Client: The target is a DUF3039 domain-containing protein from Geodermatophilaceae, and the binder is an antibody Fv with a heavy-chain and a light-chain variable domain, each numbered sequentially along the chain shown.
Target sequence: MSTPWTGRETTPVTLPDAEGGTTAEQMAGPLHAVPAGGEDLARVTSLCNVAVRVWGQRPFDRADADACPVCAERAGADDRTT
Starting binder: VH: QVQLVQSGAEVKKPGASVKLSCKASGYSLNSNLIHWVRQAPGQSLEWLGWIYLGNGWTQYSQKFQDRVTITRDTSARTSYMELSSLRSGDTAVYFCARILVGGAILGFSYWGKGTLVTVSS VL: DIQMTQSPDSLAVSLGERATINCKSSQSLYSDYFEENSLAWYQQKPGQPPKVLIYWDGTRASGVPDRFSASGSGTDFTLTISSLQAADVAVYYCHQYLSRYSTFGQGTKVEIK

The two are predicted to dock like this:
Amino acid sequence: MSTPWTGRETTPVTLPDAEGGTTAEQMAGPLHAVPAGGEDLARVTSLCNVAVRVWGQRPFDRADADACPVCAERAGADDRTT
Amino acid sequence: QVQLVQSGAEVKKPGASVKLSCKASGYSLNSNLIHWVRQAPGQSLEWLGWIYLGNGWTQYSQKFQDRVTITRDTSARTSYMELSSLRSGDTAVYFCARILVGGAILGFSYWGKGTLVTVSS
Amino acid sequence: DIQMTQSPDSLAVSLGERATINCKSSQSLYSDYFEENSLAWYQQKPGQPPKVLIYWDGTRASGVPDRFSASGSGTDFTLTISSLQAADVAVYYCHQYLSRYSTFGQGTKVEIK
Repeated sequence: MSTPWTGRETTPVTLPDAEGGTTAEQMAGPLHAVPAGGEDLARVTSLCNVAVRVWGQRPFDRADADACPVCAERAGADDRTT
Repeated sequence: QVQLVQSGAEVKKPGASVKLSCKASGYSLNSNLIHWVRQAPGQSLEWLGWIYLGNGWTQYSQKFQDRVTITRDTSARTSYMELSSLRSGDTAVYFCARILVGGAILGFSYWGKGTLVTVSS
Repeated sequence: DIQMTQSPDSLAVSLGERATINCKSSQSLYSDYFEENSLAWYQQKPGQPPKVLIYWDGTRASGVPDRFSASGSGTDFTLTISSLQAADVAVYYCHQYLSRYSTFGQGTKVEIK
């Protein structure tokens, strides 16, 4: 299996200068593991089954203080030998 | 070898709270995620939530989120689960559990022996 | 939440015969990353915690006899005991670990007929 990439959750925001408000997304929350190979900012499902966006097309760091603990465990469990 | 050592049985009255403990022994810096699962007599398993001992992050079952609080003491590698506003339907054995990290097993390979909580009038 | 439904609720099988337990999830359990279904099976005997038997698409945990096997995909899963022994009398649970939370089936009690 390929090394998973990093994803982030998003929240809607309204841009302050737009008349009537323009909706955008803000990247927030824990870092998630996602399958490698997606376009940056593409919608993807994380290893913990959370809808996220690809974030920078970079490897997921299980040791990052902001890493989702479930994703970190699952990324570390990809060796299925006994 | 990982062991999960749980606190002793409790008897409580309705409306009270109970706080149970689960100590993880053995070592693995790769996983400090402890799950809490309960089982009423003759009933199925119900997942309550998890805590990551490393930073205290939690996820709760939607059913229990208003009454359950899971906490930690990292120096003791211990998780606590507190259930408030107890009612007779909360009579159950309360387990803690975790996965085997690095062994490709994402099922719960390690379980505590369970703690019986009895809620009676 | 992902719901897990087992059938039957109880099953009586003669020694040496095949026991079959079904589990259905409300949505697919397939993990694109692992290329496996995120489901485990547990055996629980009275007074004991559950014991994991099989995870993924049929991988037996250490020490589990090869008479235990599992199959299925997507939303429909089966645990099979090919030749029931007295030691296999227990309650069996399926468990999804696809999501951040866990959901269990209601259990299937297996007895000797």
Nothing here was measured in a laboratory: the structures, and every effect on binding, are a model's predictions. In the first round, two heavy-chain substitutions arrive together, Asn30→Leu in CDR-H1 and Tyr52→Met in CDR-H2. What do they do?

Consultant: Together they are expected to hurt binding, so the starting design remains the reference. Heavy-chain Asn30 has no lasting contact with the target, while heavy-chain Tyr52 rests against target Pro69. The model cannot place either replacement with confidence. Perhaps greasy side chains without a settled partner suit this edge poorly, but the pair does not show which substitution matters more.

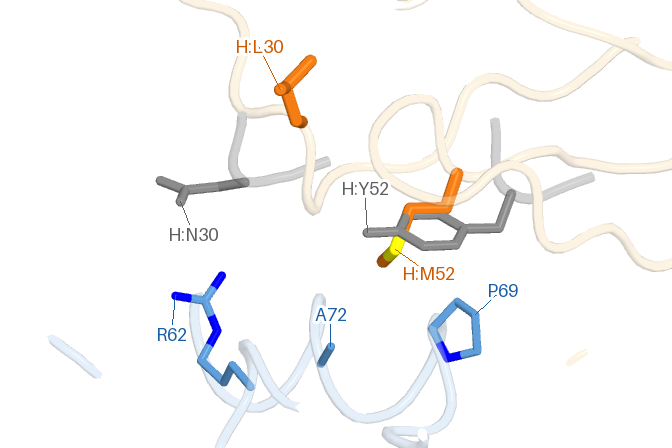
Heavy-chain Tyr52→Met and Asn30→Leu near target Arg62, Pro69 and Ala72, with old side chains gray, new ones orange and target residues blue. Only one of the repeated predictions is pictured each time, with dashes for its possible hydrogen bonds; the text follows the consensus of the predictions, so the two can differ.

Client: Next come heavy-chain Leu106→Phe, in CDR-H3, and light-chain Asp32→Glu, in CDR-L1. How does that pair compare with the reference?

Consultant: Computed binding goes up, and the pair becomes the new reference. Heavy-chain Phe106 keeps the contacts Leu106 had, with target Arg74 and Ala77. An aromatic ring may suit the positively charged Arg74 better than leucine does. Light-chain residue 32 has no steady target contact as Asp or as Glu, and its share of the gain is unknown. Elsewhere, heavy-chain Trp57 picks up Cys68 while heavy-chain Ile99 loses its packing on Glu73.

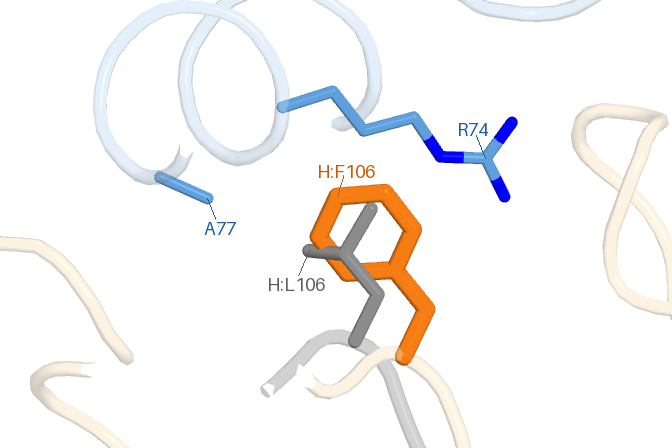
Heavy-chain Leu106→Phe beside target Arg74 and Ala77.

Client: What about heavy-chain Trp57→Arg in CDR-H2 with Ala104→Trp in CDR-H3?

Consultant: The predicted effect is negative, and the reference stands. Trp57 spreads over target Pro30, Asp66, Ala67, Cys68 and Pro69. Arg57 keeps only Pro69 from that packing, though it adds a salt bridge to Asp66 and a side-chain hydrogen bond to the backbone of Ala65. The new polar links may not repay the lost aromatic surface. Meanwhile residue 104 goes from a glancing touch on Ala77 to packing against Met1, and its part in the result cannot be separated.

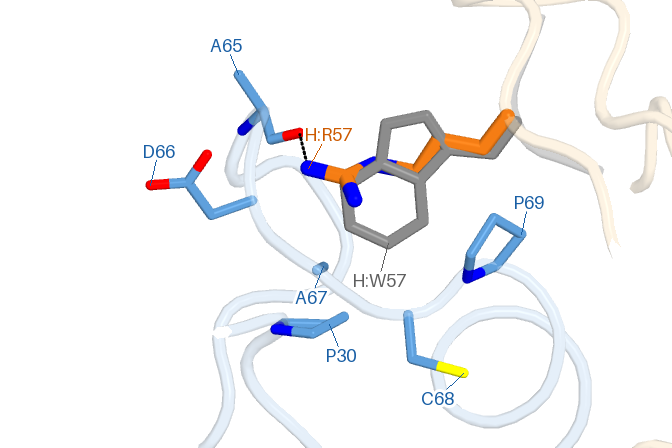
Heavy-chain Trp57→Arg near target Pro30, Ala65, Asp66, Ala67, Cys68 and Pro69.

Client: Heavy-chain Tyr52 now changes by itself, Tyr52→Gly. What happens without its side chain?

Consultant: Computed binding stays about level, so the substitution is not carried forward. Tyr52 packs on target Pro69, and Gly52 merely grazes it. New contacts appear nearby: heavy-chain Asn55 hydrogen-bonds to the backbone of Ala67, Ile99 packs on Glu73, and Ala104 pairs backbone to backbone with Ala77. These may offset the missing ring. Tyr52 therefore looks dispensable in this setting, even though Met52 was part of a losing pair.

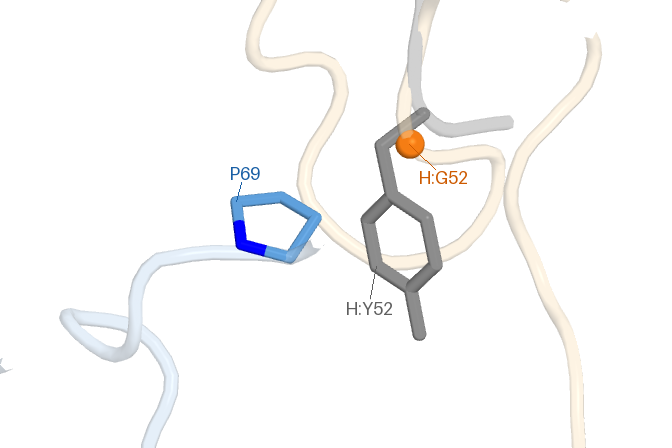
Heavy-chain Tyr52→Gly beside target Pro69.

Client: On the light chain, consider Tyr33→Arg in CDR-L1. Does the reference accept it?

Consultant: No, it is predicted to destabilize the complex severely, and the reference is kept. Light-chain Tyr33 packs on target Pro4, Pro35, Leu47 and Asp78, and also hydrogen-bonds to Asp78 and to the backbone of Ser2. Arg33 has no reliably modelled position. A likely reason is that a charged chain suits the proline and leucine surface less well than an aromatic ring, despite the acidic Asp78 close by.

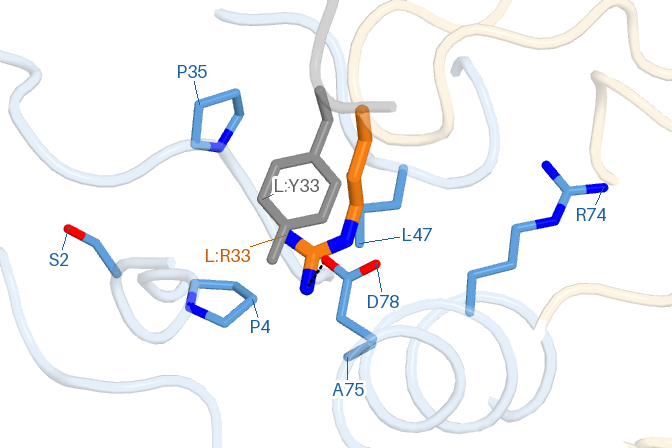
Light-chain Tyr33→Arg near target residues including Pro4, Pro35, Leu47 and Asp78.

Client: And heavy-chain Asn55→His, in CDR-H2?

Consultant: It leaves predicted binding essentially unchanged, and the reference stays as it was. Both Asn55 and His55 make only marginal contact with target Ala65. With so little at stake in either form, it is plausible that one polar side chain serves as well as the other.

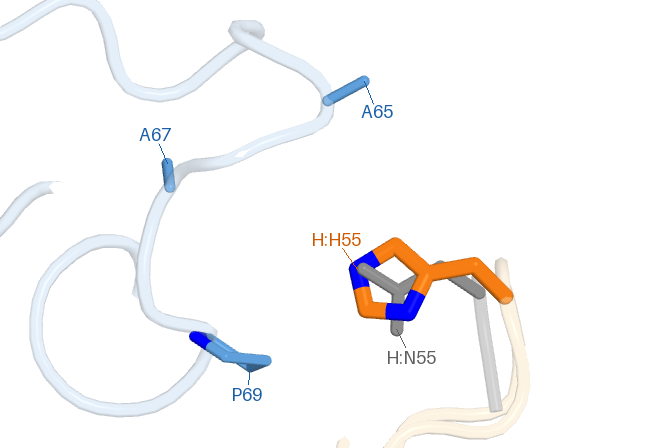
Heavy-chain Asn55→His near target Ala65, Ala67 and Pro69.

Client: Heavy-chain residue 30 comes up again, this time alone, as Asn30→Trp. What is the forecast?

Consultant: This substitution is predicted to diminish binding, and it is dropped. Asn30 makes no steady contact with the target, and the model is unsure where Trp30 would sit. A large, mostly nonpolar side chain with no settled partner is a plausible liability here, which also fits the Leu30 pair from the first round.

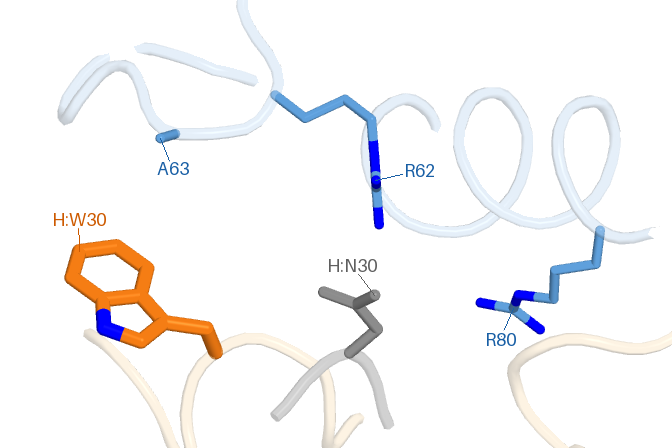
Heavy-chain Asn30→Trp, laid onto the earlier design's pose, near target Arg62, Ala63 and Arg80.

Client: Two neighbours in CDR-H3 change together next: heavy-chain Val101→Gln and Gly102→Arg. Where does that lead?

Consultant: To a gain: the pair is predicted to boost binding and becomes the reference. Neither original residue has a steady target contact. Gln101 now brushes target Arg62, Gly76 and Ala77, Arg102 lightly meets Asp78, and heavy-chain Ile99 packs on Glu73. Positive charge near acidic Asp78 may contribute, but the two substitutions are not separated.

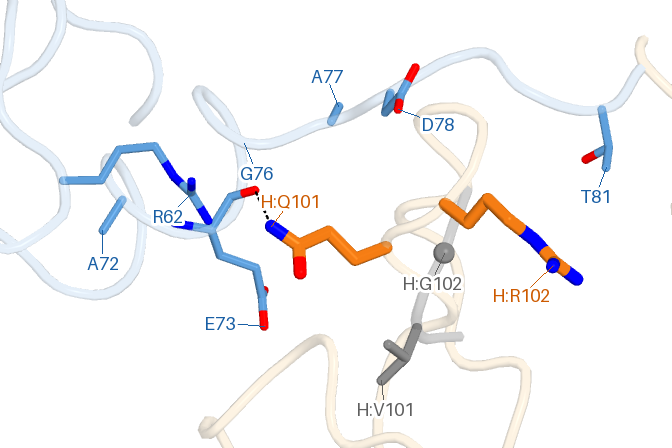
Heavy-chain Val101→Gln and Gly102→Arg near target residues including Arg62, Gly76, Ala77 and Asp78.

Client: Against that reference, how do heavy-chain Phe106→Glu and light-chain Ser99→Phe, in CDR-L3, fare?

Consultant: As a pair they are expected to hurt, and neither is kept. Heavy-chain Phe106 packs on target Arg74 and Ala77, whereas Glu106 holds no steady contact; opposite charge alone does not seem to replace the ring. Light-chain Phe99 preserves the backbone hydrogen bond to Arg74 and adds packing on Asn49. Other contacts vanish, though: heavy-chain Ile99 with Glu73, light-chain Tyr33 with Pro4, and the backbone pairing of light-chain Arg100 with Cys48. How the blame divides is unclear.

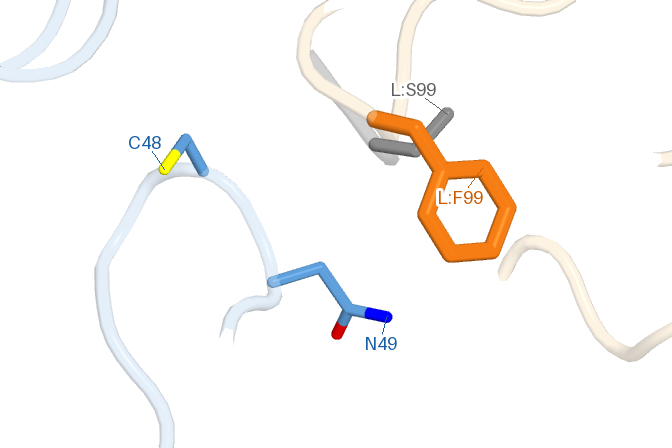
Light-chain Ser99→Phe near target Cys48 and Asn49.

Client: Heavy-chain Ile99→Gln, also in CDR-H3, is a single substitution. What does it show?

Consultant: Computed binding goes down, so Ile99 remains in the reference. Ile99 packs on target Glu73, and Gln99 has no lasting contact there, although heavy-chain Tyr52 moves into contact with Glu73. The nonpolar bulk of isoleucine probably suits this spot better than a polar amide, even with an acidic residue opposite.

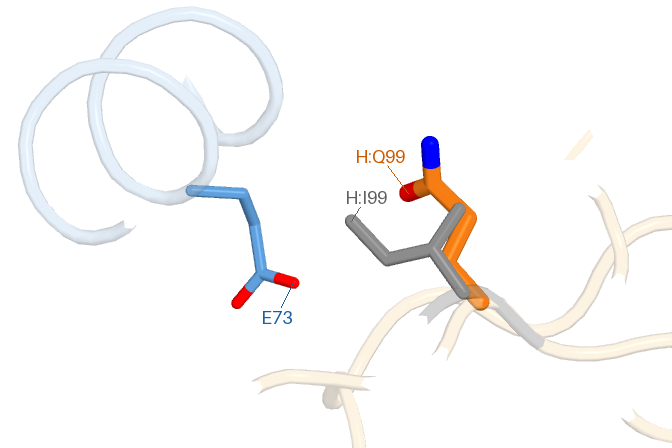
Heavy-chain Ile99→Gln beside target Glu73.

Client: Is heavy-chain Ala104→Gly, which removes just a methyl group, any different?

Consultant: It is predicted to destabilize the complex, and the reference is unchanged. Ala104 lightly touches target Ala77 and Asp78. Gly104 gains a backbone-to-backbone hydrogen bond with Ala77, yet heavy-chain Trp57 loses its packing on Ala67. Glycine's extra flexibility may carry a cost that the new bond does not cover.

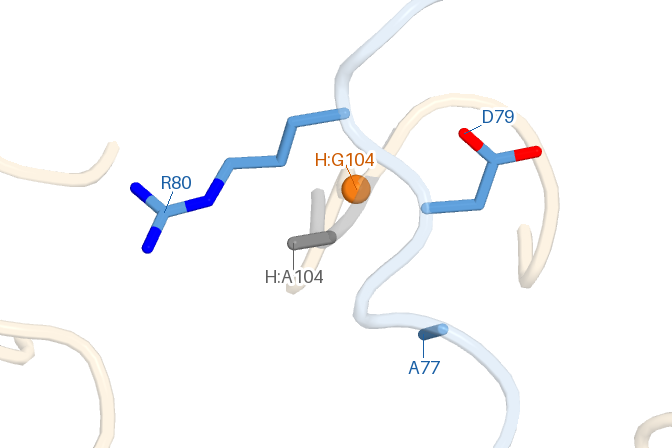
Heavy-chain Ala104→Gly near target Ala77, Asp79 and Arg80.

Client: Light-chain residue 99 returns without a partner, as Ser99→Gln. What is the outcome?

Consultant: The predicted effect is negative, and serine stays. Gln99 retains the backbone hydrogen bond to target Arg74 and adds packing on Asn49, just as Phe99 did. As in that round, light-chain Arg100 loses its backbone pairing with Cys48. The larger side chain may be disturbing its neighbour, which would make small serine the better fit.

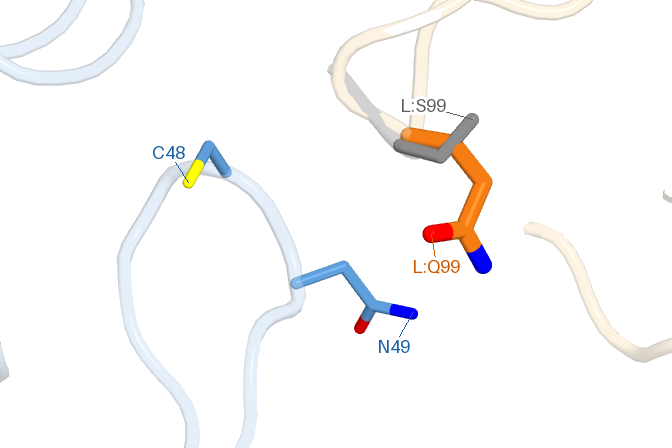
Light-chain Ser99→Gln near target Cys48 and Asn49.

Client: Back in CDR-H3, what does heavy-chain Leu100→Arg do?

Consultant: It is expected to help, and it joins the reference. The contacts offer little explanation: neither Leu100 nor Arg100 touches the target steadily. The one recorded gain is next door, where heavy-chain Gln101 now packs on target Ala77. The benefit belongs to this single substitution, but its cause remains open.

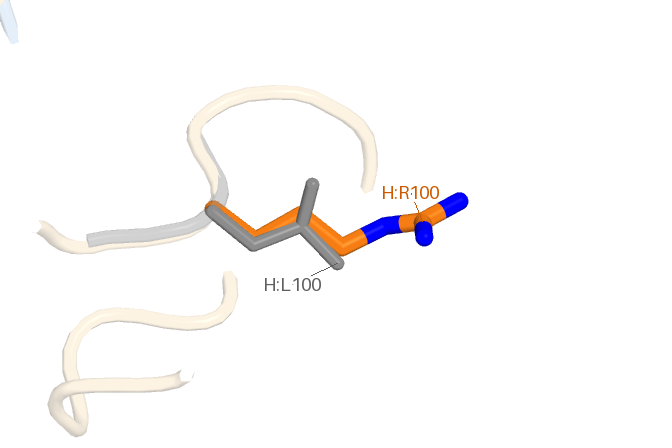
Heavy-chain Leu100→Arg, with no target residue close enough to be drawn.

Client: In CDR-H1, heavy-chain Asn32→Phe exchanges a polar side chain for an aromatic one. How does it compare?

Consultant: It is predicted to stabilize the complex and becomes the new reference. Asn32 hydrogen-bonds to target Glu73; Phe32 packs on that same residue instead. Heavy-chain Gln101 gives up its contacts with Glu73, Gly76 and Ala77. In return, heavy-chain Arg102 forms a salt bridge with Asp79, and Gly103 pairs backbone to backbone with Ala77. The new pairing of opposite charges may account for part of the gain.

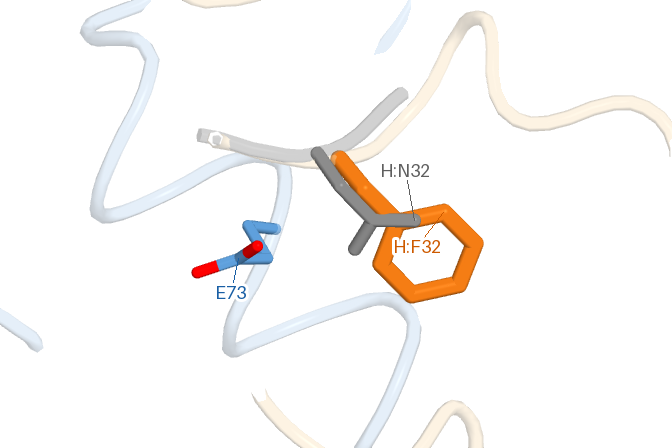
Heavy-chain Asn32→Phe beside target Glu73.

Client: What if the light chain takes Tyr33→Arg together with Arg100→Met, in CDR-L3?

Consultant: Computed binding goes down by a wide margin, and the reference holds. Light-chain Tyr33 packs on target Val34, Pro35 and Leu47; Arg33 still reaches Pro35 and Leu47. Light-chain Met100 keeps Cys48 and Val70 but loses Val50 and the salt bridge between Arg100 and Glu9. Heavy-chain Arg102 also loses its contacts with Asp79. Since Arg33 alone was severely unfavorable earlier, charge at that position is again a likely problem; the share due to Met100 is unresolved.

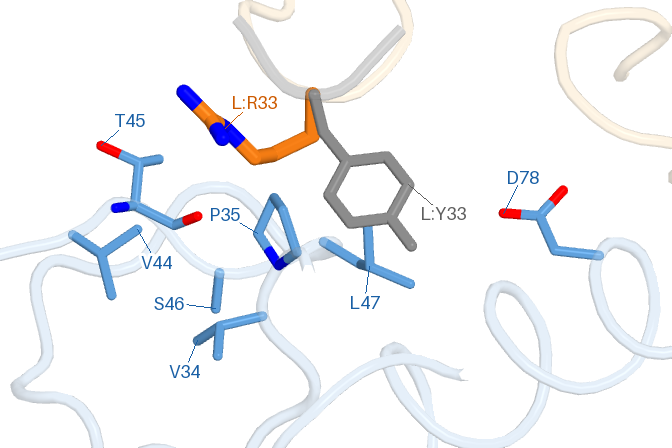
Light-chain Tyr33→Arg near target residues including Val34, Pro35, Leu47 and Asp78.

Client: And heavy-chain Phe106→Ser paired with light-chain Glu32→Leu?

Consultant: This pair is predicted to diminish binding greatly, and it is not adopted. Heavy-chain Phe106 packs on target Arg74, but Ser106 has no steady contact. Light-chain Glu32 only skims Thr45, and Leu32 loses even that. Heavy-chain Ile105 and light-chain Phe34 move onto Arg74, yet heavy-chain Gly103 loses its backbone hydrogen bonds to Ala77 and Asp79. Serine is probably too small to replace the ring, though the effect of Leu32 is not isolated.

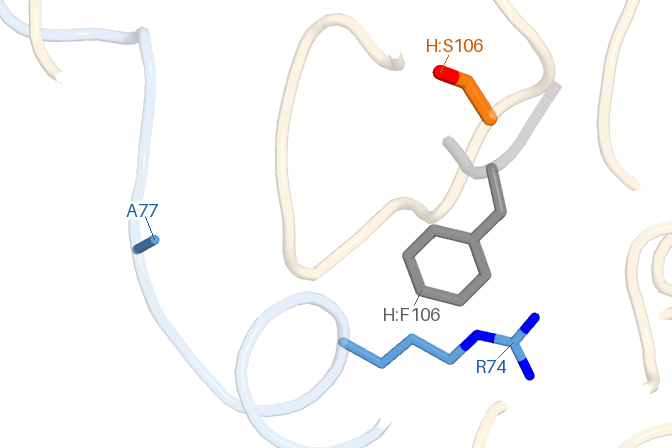
Heavy-chain Phe106→Ser near target Arg74 and Ala77.

Client: Which design is best overall, then?

Consultant: The reference set by heavy-chain Asn32→Phe is the overall best, and its computed binding is far better than the starting design's. It also carries heavy-chain Leu100→Arg, Val101→Gln, Gly102→Arg and Leu106→Phe, plus light-chain Asp32→Glu.
Final binder: VH: QVQLVQSGAEVKKPGASVKLSCKASGYSLNSFLIHWVRQAPGQSLEWLGWIYLGNGWTQYSQKFQDRVTITRDTSARTSYMELSSLRSGDTAVYFCARIRQRGAIFGFSYWGKGTLVTVSS VL: DIQMTQSPDSLAVSLGERATINCKSSQSLYSEYFEENSLAWYQQKPGQPPKVLIYWDGTRASGVPDRFSASGSGTDFTLTISSLQAADVAVYYCHQYLSRYSTFGQGTKVEIK

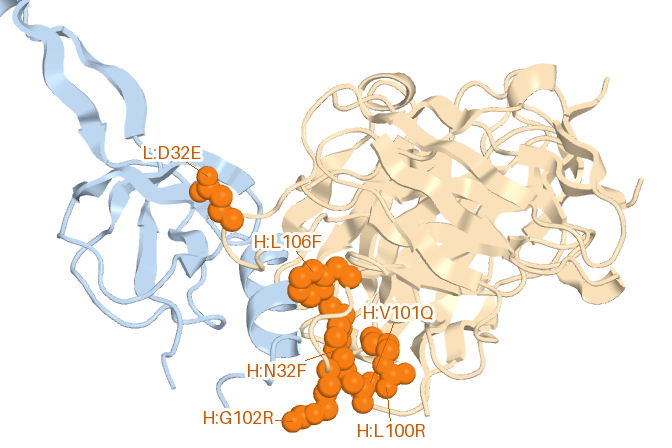
The whole final complex, with the target pale blue, the binder pale orange and the side chains that differ from the start shown as orange spheres.

Client: What does this target want from a binder?

Consultant: The predictions favor a mostly nonpolar heavy-chain surface around target Pro69, Val70 and Glu73. Phe32 and Ile99 suit it, while Leu33 and Trp50 contribute packing but were never varied. Trp57 adds broad aromatic contact over Pro30, Asp66 and Pro69; Arg57 lost in a pair, so the case for tryptophan is suggestive. At position 106, an aromatic side chain facing Arg74 looks best, since Glu and Ser both appeared in losing pairs.

Near Asp78 and Asp79, a positive side chain at heavy-chain 102 is favored, though it arrived together with Gln101. Position 104 seems to want a small residue, but not glycine. On the light chain, Tyr33 should stay aromatic against Pro35 and Leu47, and Ser99 should stay small. Arg100 offers a salt bridge to Glu9, although its value was not isolated.

What to avoid, on these predictions, is charge at light-chain 33, bulky greasy groups at heavy-chain 30 and a polar replacement for Ile99. Heavy-chain 52 and 55 appear more forgiving: Gly52 and His55 each left computed binding about level.